Editing a minibinder against a DUF1877 family protein

The target is a DUF1877 family protein from Bacillales.

Target sequence: MGHDISSYNEMGQEIGYIRFTKGDMLAPLFYDLFDANEYYAGVSGTGEVATLPLIQIKKALAAYSKLQAKDFGNKGNQEFLLWQREEMAKFINSCLQTARKEGAVNVFFG

Starting binder: GPLPPAEREAYLARALAIVAAGGTPPKPENFTYDDFLELFREAREKVGDRLFERFMREIMRFF

Structure prediction before any mutation:
């Protein structure tokens, strides 16, 4: 029932979290940024953990930085959409900070 | 349709207090997605970023 996505360092501490409601059009976009579509199950993630190396996190940030306003859609509440965009950036940047130190992060796609 | 503003505001105050105490607020009855969006806007205006993030983490689970 929606997507609960959390990231963890090598000690298992949660370093980031983001949630998309069921049917949220931004969820497929988020999975695409991480090249993580194998963990997408429609109304939720698969409940599996992916180990994402630093290079993959860098690619996600680069892809995020290339997104334009039209890629986030024009439907729905714009203030909420902007907040979700900010949450996506926070998630990616926290992953990057950890992966620079540890080489990778573990991401649960719930 | 959307709940009366007074009921939404009363729920918000209670839910924010519960979340601030580390708890999980109850699912609101008869809340629509439009009610959720109004809760988002009102909470964002009332509290700082950390409590807001914790509130949103709980409330989004209802939708």
């Amino acid at each position: 029932m929606g997507h609960d996505i959390s990231s963890y360092n090598e000690m298992g501490q949660e370093i980031g979290y983001i949630r998309f409601t069921k049917g949220d059009m931004l969820a497929p976009l988020f999975y695409d940024l991480f090249d993580a579509n194998e963990y997408y199950a429609g109304v939720s993630g698969t409940g599996e953990v992916a180990t994402l190396p630093l290079i993959q996190i860098k690619k996600a940030l680069a892809a995020y930085s290339k997104l334009q306003a039209k890629d986030f859609g024009n439907k729905g509440n714009q203030e909420f959409l902007l907040w979700q965009r900010e949450e996506m950036a926070k998630f990616i940047n926290s992953c990057l900070q950890t992966a620079r130190k540890e080489g990778a992060v573990n991401v649960f796609f719930g | 349709g959307p709940l009366p503003p007074a009921e939404r505001e009363a729920y918000l105050a209670r839910a924010l207090a519960i979340v601030a105490a580390g708890g999980t607020p109850p699912k609101p009855e008869n809340f629509t997605y439009d009610d959720f969006l109004e809760l988002f806007r009102e909470a964002r205006e009332k509290v700082g970023d950390r409590l807001f993030e914790r509130f949103m983490r709980e409330i989004m689970r209802f939708f």

Every structure and every effect on binding described here comes from computation, not experiment.

1. The binder's Phe40 rests on target Glu79, Phe80 and Trp83. Its Glu53 hydrogen-bonds to target Trp83 and pairs with Lys90 near Glu87, while its Arg57 pairs with target Glu14 and lies against Tyr17. Tighter or looser binding after Phe40Ile/Glu53Lys/Arg57Ala? Prediction: much looser. No reliable bound structure emerges, perhaps because an aromatic ring and both salt bridges go at once.

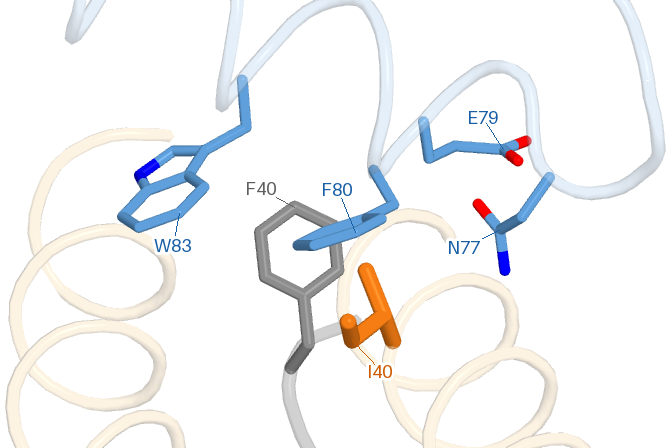
Phe40Ile beside target Glu79, Phe80 and Trp83, with old side chains gray, new ones orange and target residues blue. Here and below, any dashes link polar atoms that lie close in one sampled model; a bond that most other predictions lack is treated as absent in the text.

2. Binder Phe36 and Leu37 both lean on target Phe80, with Leu37 also reaching Asn77. If Phe36Met/Leu37Tyr/Arg57Lys were built, would it beat the incumbent, still the starting binder? Prediction: probably not; it falls far short. Its placement is uncertain, and reshaping two neighbors may spoil the fit around Phe80.

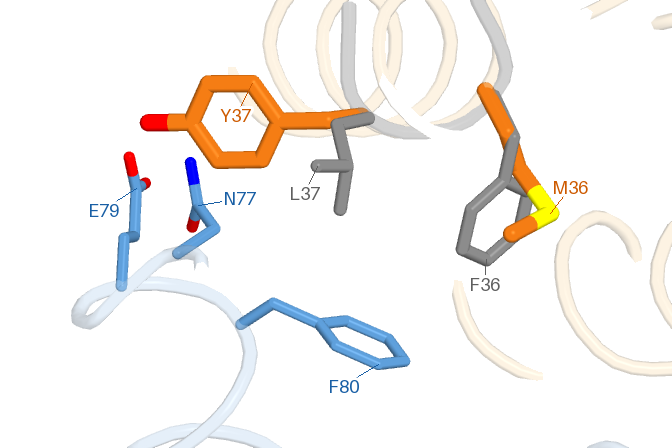
Leu37Tyr and Phe36Met, overlaid on the earlier pose, near target Asn77 and Phe80.

3. Binder Tyr33 grazes target Phe80, Arg41 grazes target Glu79, and Arg44 pairs with target Glu86. Would Tyr33Asn/Arg41Lys/Arg44Tyr/Arg57Asn make the binder better? Prediction: probably not; it looks far worse. The complex cannot be modelled confidently, possibly because both salt-bridging arginines become neutral.

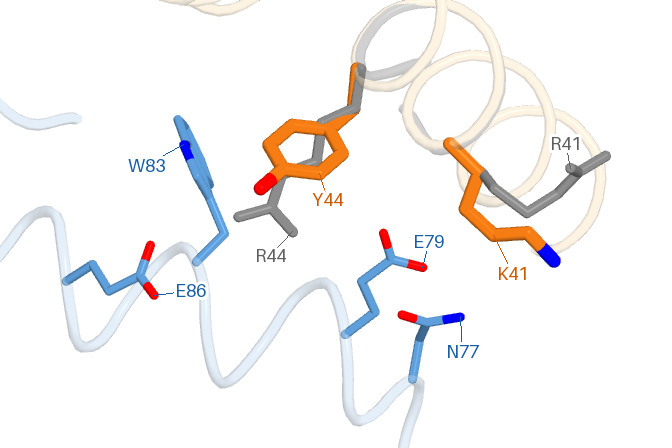
Arg44Tyr and Arg41Lys, overlaid on the earlier pose, near target Glu79, Trp83 and Glu86.

4. The binder's last residue, Phe63, lies on target Thr21 and shares a backbone hydrogen bond with Lys22. Would you regret ordering Leu37Gln/Phe40Asp/Glu53Lys/Phe63Met? Prediction: probably; binding gets much worse. No dependable pose is found. Polar and charged groups at 37 and 40 are likely poor partners for the target's aromatic rings.

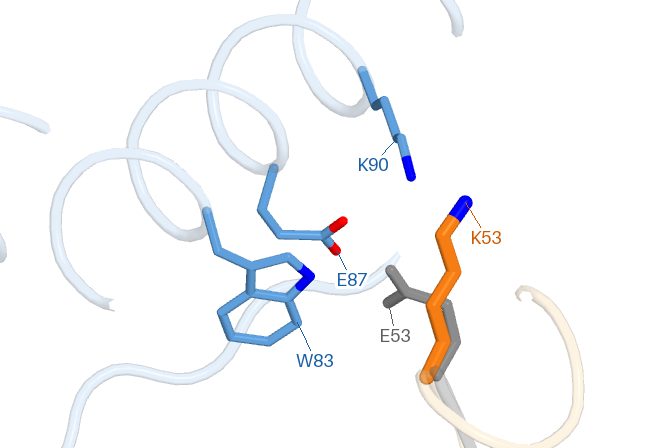
Glu53Lys, overlaid on the earlier pose, near target Trp83, Glu87 and Lys90.

5. Binder Arg14 and Asp49 make no lasting contact, and Glu53 sits near both Lys90 and the like-charged Glu87 of the target. Does Arg14Glu/Asp49Glu/Glu53Arg help or harm binding? Prediction: it helps, and becomes the incumbent. Arg53 gives up the Trp83 hydrogen bond but pairs with Glu87, while the longer Glu49 takes over Lys90. Each still has a like charge nearby, and binder Glu14 makes no steady contact. Giving both target charges a partner plausibly explains the gain.

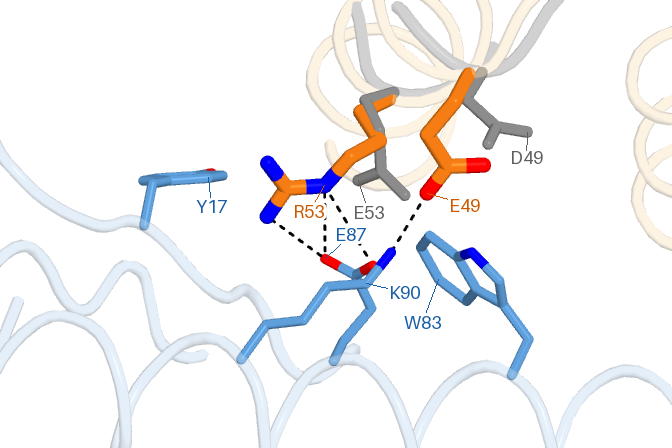
Glu53Arg and Asp49Glu near target Trp83, Glu87 and Lys90.

6. Binder Met60 nestles against target Arg19, Phe80 and Trp83, with a backbone hydrogen bond to Arg19. Is binding tighter or looser after Arg44Asn/Arg57Tyr/Met60Tyr/Phe63Trp? Prediction: much looser. The binder finds no convincing position. Two salt-bridging side chains are gone, and the larger rings may crowd the interface.

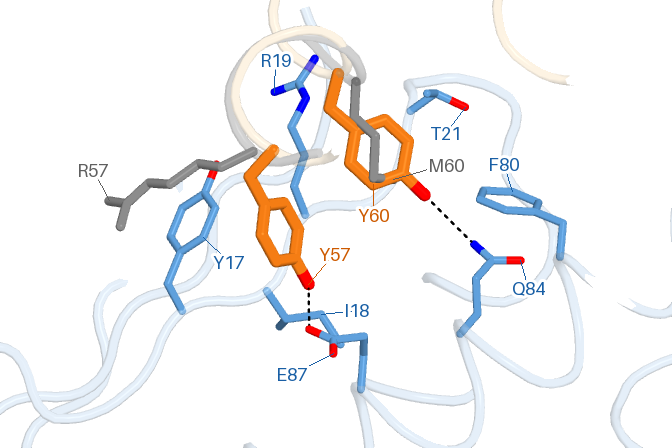
Met60Tyr and Arg57Tyr near target Tyr17, Arg19 and Phe80.

7. Binder Phe40, Arg57 and Phe63 cover separate patches, around target Trp83, Tyr17 and Thr21 respectively. Would Phe40His/Arg57Val/Phe63Tyr, once built, outdo the incumbent? Prediction: probably not; it trails badly. With no trustworthy structure, the suspects include a more polar ring at 40 and the missing charge at 57.

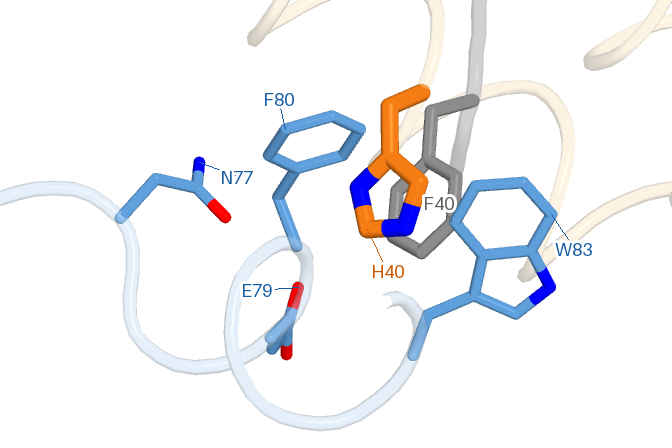
Phe40His near target Glu79, Phe80 and Trp83.

8. Binder Met56 lies across target Phe80 and Trp83, while Phe36 also meets Phe80 and Arg41 skims Glu79. Would Phe36Tyr/Arg41Lys/Met56Glu improve the binder? Prediction: probably not; it looks much worse. The pose is unreliable. Burying a carboxylate against aromatic rings could be costly, though the other edits may contribute.

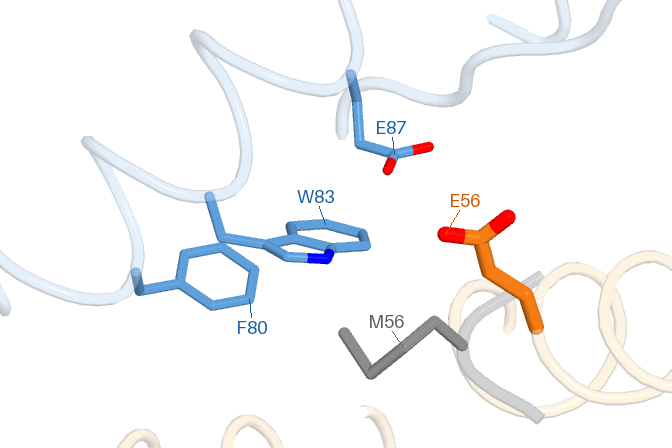
Met56Glu near target Phe80, Trp83 and Glu87.

9. Binder Tyr33 only brushes target Phe80. Is Tyr33Trp an order you would regret? Prediction: no, it improves binding, and is carried forward. Trp33 settles against both Thr21 and Phe80, and binder Arg44 gains contact with target Trp83. The larger ring probably covers surface that tyrosine leaves open.

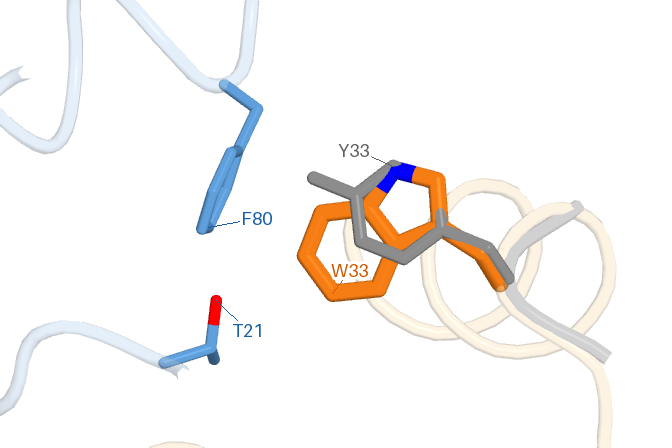
Tyr33Trp near target Thr21 and Phe80.

10. Binder Arg61 rests against target Arg19. Put plainly, does Arg61Leu help or harm? Prediction: neither, really, so the incumbent stays. Leucine keeps that contact, while binder Met60 slips off target Phe80. Position 61 apparently does not need its positive charge.

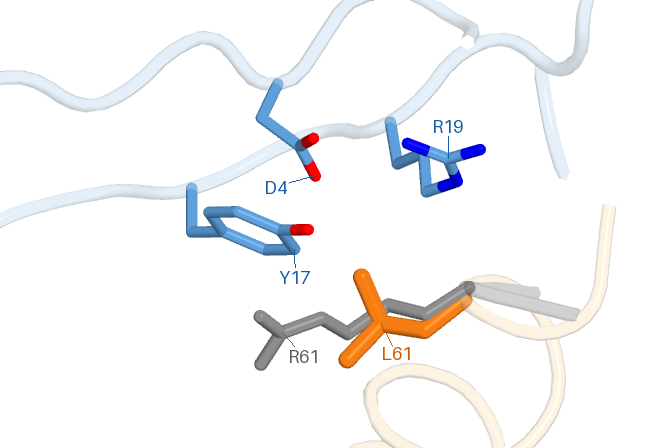
Arg61Leu near target Asp4, Tyr17 and Arg19.

11. Binder Tyr11, Glu42 and Glu45 have no steady target contact, and Arg61 still lies on target Arg19. Tighter or looser with Tyr11Phe/Glu42Lys/Glu45Pro/Arg61Leu? Prediction: tighter, making this the incumbent. Leu61 stays on Arg19 and the other three remain out of contact. Since Arg61Leu alone changes little, the others probably matter, but the contacts do not show how.

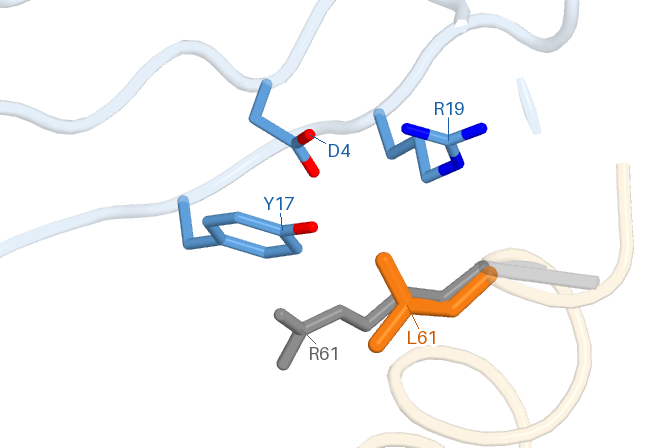
Arg61Leu near target Asp4, Tyr17 and Arg19.

12. Binder Phe40, Phe52 and Met56 surround target Trp83, and Leu61 touches target Arg19. Supposing Phe40Trp/Phe52Val/Met56Val/Leu61Asp were made, would it beat the incumbent? Prediction: probably not; it falls well behind. Trp40 and Val52 keep the same partners, and Asp61 gains a salt bridge to Arg19, but Val56 misses Phe80. Binder Met60 shifts from Trp83 to Thr21, and both it and binder Phe63 lose backbone hydrogen bonds to Arg19. The new ion pair seems too little to offset those losses.

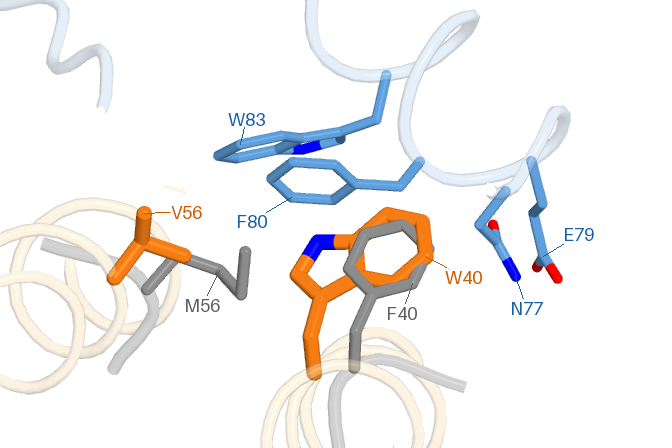
Phe40Trp and Met56Val near target Glu79, Phe80 and Trp83.

13. Binder Glu49 and Arg53 pair with target Lys90 and Glu87, while Phe40 and Phe52 flank target Trp83. Would Phe40Met/Glu49Asp/Phe52Tyr/Arg53Tyr make a better binder? Prediction: probably not; it looks far worse. No bound arrangement is credible, perhaps because the charge pairing and aromatic packing are disturbed together.

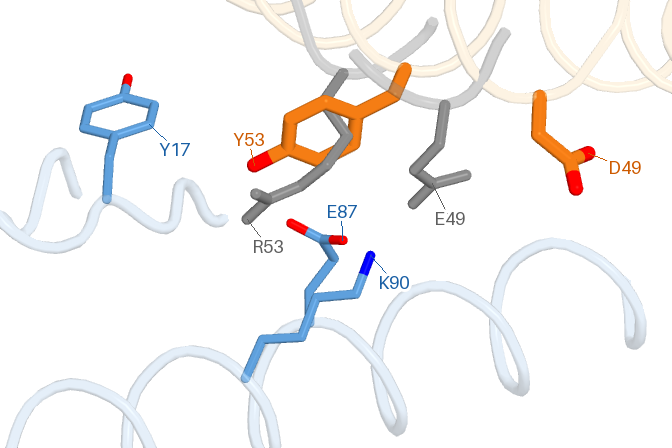
Arg53Tyr and Glu49Asp near target Tyr17, Glu87 and Lys90.

14. Binder Arg44 now bridges target Glu79 and Glu86, while Arg53 and Arg57 pair with target Glu87 and Glu14. Would ordering Arg44Leu/Arg53Gln/Arg57Met be cause for regret? Prediction: probably; binding drops sharply. Where it would sit is unclear. Neutral replacements presumably leave these target glutamates without partners.

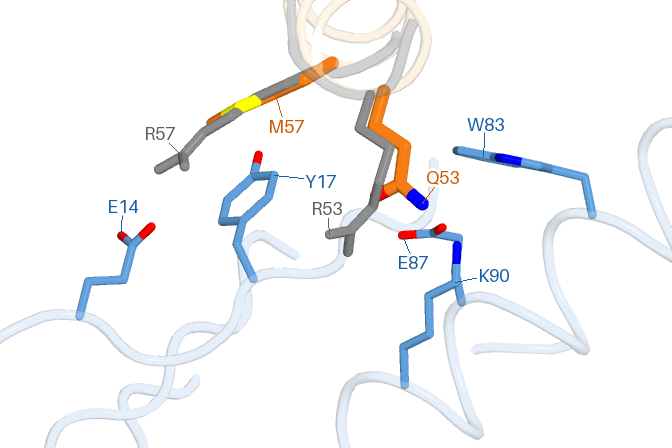
Arg53Gln and Arg57Met, overlaid on the earlier pose, near target Glu14, Tyr17 and Glu87.

15. Binder Phe36 presses against target Phe80. Does Phe36Tyr help or harm binding? Prediction: it harms it greatly. One added hydroxyl is enough to leave the pose in doubt, suggesting a snug, nonpolar site. This edit could also account for variant 8 by itself.

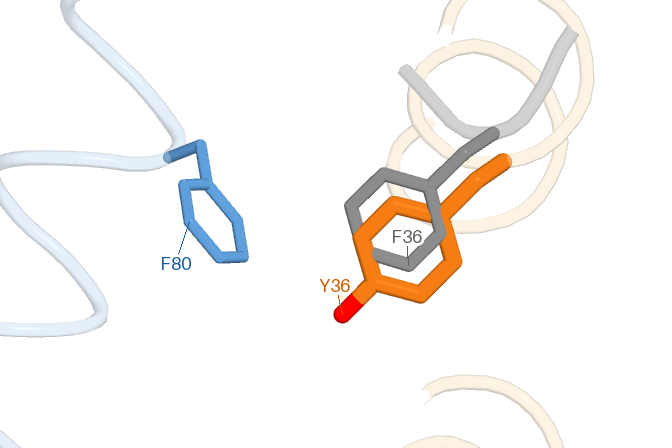
Phe36Tyr beside target Phe80.

16. Binder Arg44 and Arg53 hold target Glu79, Glu86 and Glu87, and Leu61 meets target Arg19. Does Arg44Gln/Arg53Val/Leu61Ile bind more tightly or more loosely? Prediction: much more loosely. Gln44 just grazes Trp83, and Val53 hardly reaches Glu87. Ile61 stays on Arg19, but binder Phe63 loses its backbone hydrogen bond there. The missing salt bridges are the likeliest cause.

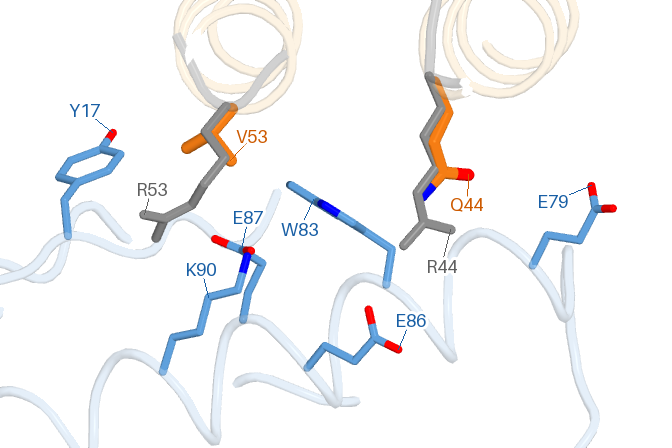
Arg44Gln and Arg53Val near target Glu79, Trp83, Glu86 and Glu87.

17. Binder Ile18 has no regular target contact, Arg44 spans target Glu79 and Glu86 while touching Trp83, and Glu49 pairs with target Lys90. If built, would Ile18Tyr/Arg44Lys/Glu49Asp beat the incumbent? Prediction: probably not; it falls short. Tyr18 makes no steady contact, and Asp49 keeps Lys90 while avoiding Glu87. Lys44 still touches Trp83 but loses both salt bridges, suggesting that arginine's longer reach and forked tip matter beyond its charge.

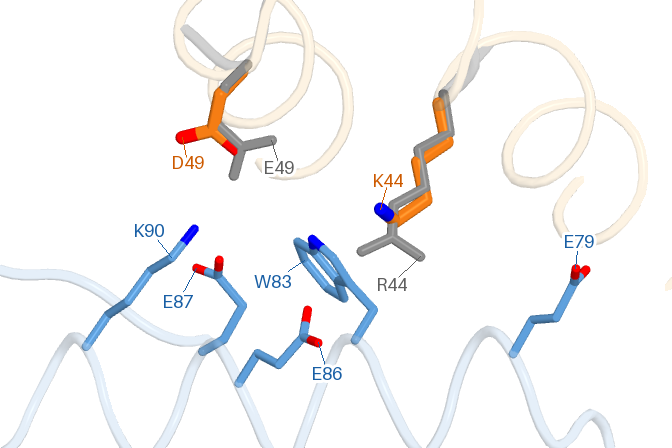
Arg44Lys and Glu49Asp near target Glu79, Glu86 and Lys90.

The best design is variant 11, which carries the edits of variants 5 and 9 along with its own. It has a confidently modelled interface and is predicted to bind far better than the start.

Final binder: GPLPPAEREAFLAEALAIVAAGGTPPKPENFTWDDFLELFRKARPKVGERLFRRFMREIMLFF

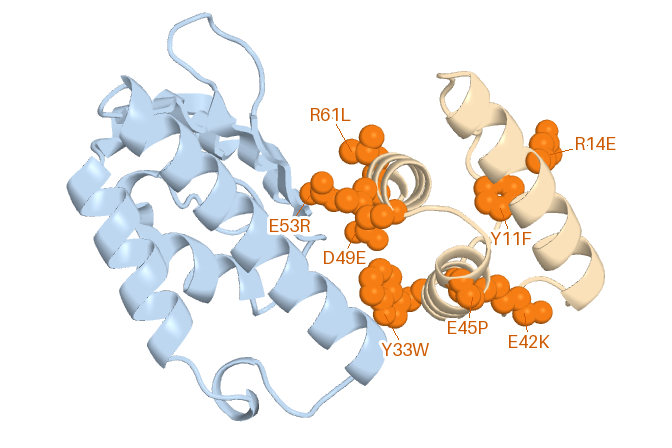
The final complex, with the target pale blue, the binder pale orange and side chains that differ from the start as orange spheres.

The predictions favor a hydrophobic cradle around target Phe80 and Trp83, built from binder Trp33, Phe36, Leu37, Phe40, Phe52, Met56 and Met60. Single edits give the firmest evidence: tryptophan over tyrosine at 33, and phenylalanine over tyrosine at 36. Binder Met60 and Phe63 add backbone hydrogen bonds to target Arg19, while position 61 accepts leucine or arginine.

Around that cradle, they favor matched charges: binder Arg44 for target Glu79 and Glu86, Arg53 for target Glu87, Arg57 for target Glu14, and an acidic residue at 49 for target Lys90. They argue against replacing those arginines, even with lysine, and against shrinking the cradle's side chains or making them polar. Most of these warnings come from combined edits, so each position's share remains uncertain.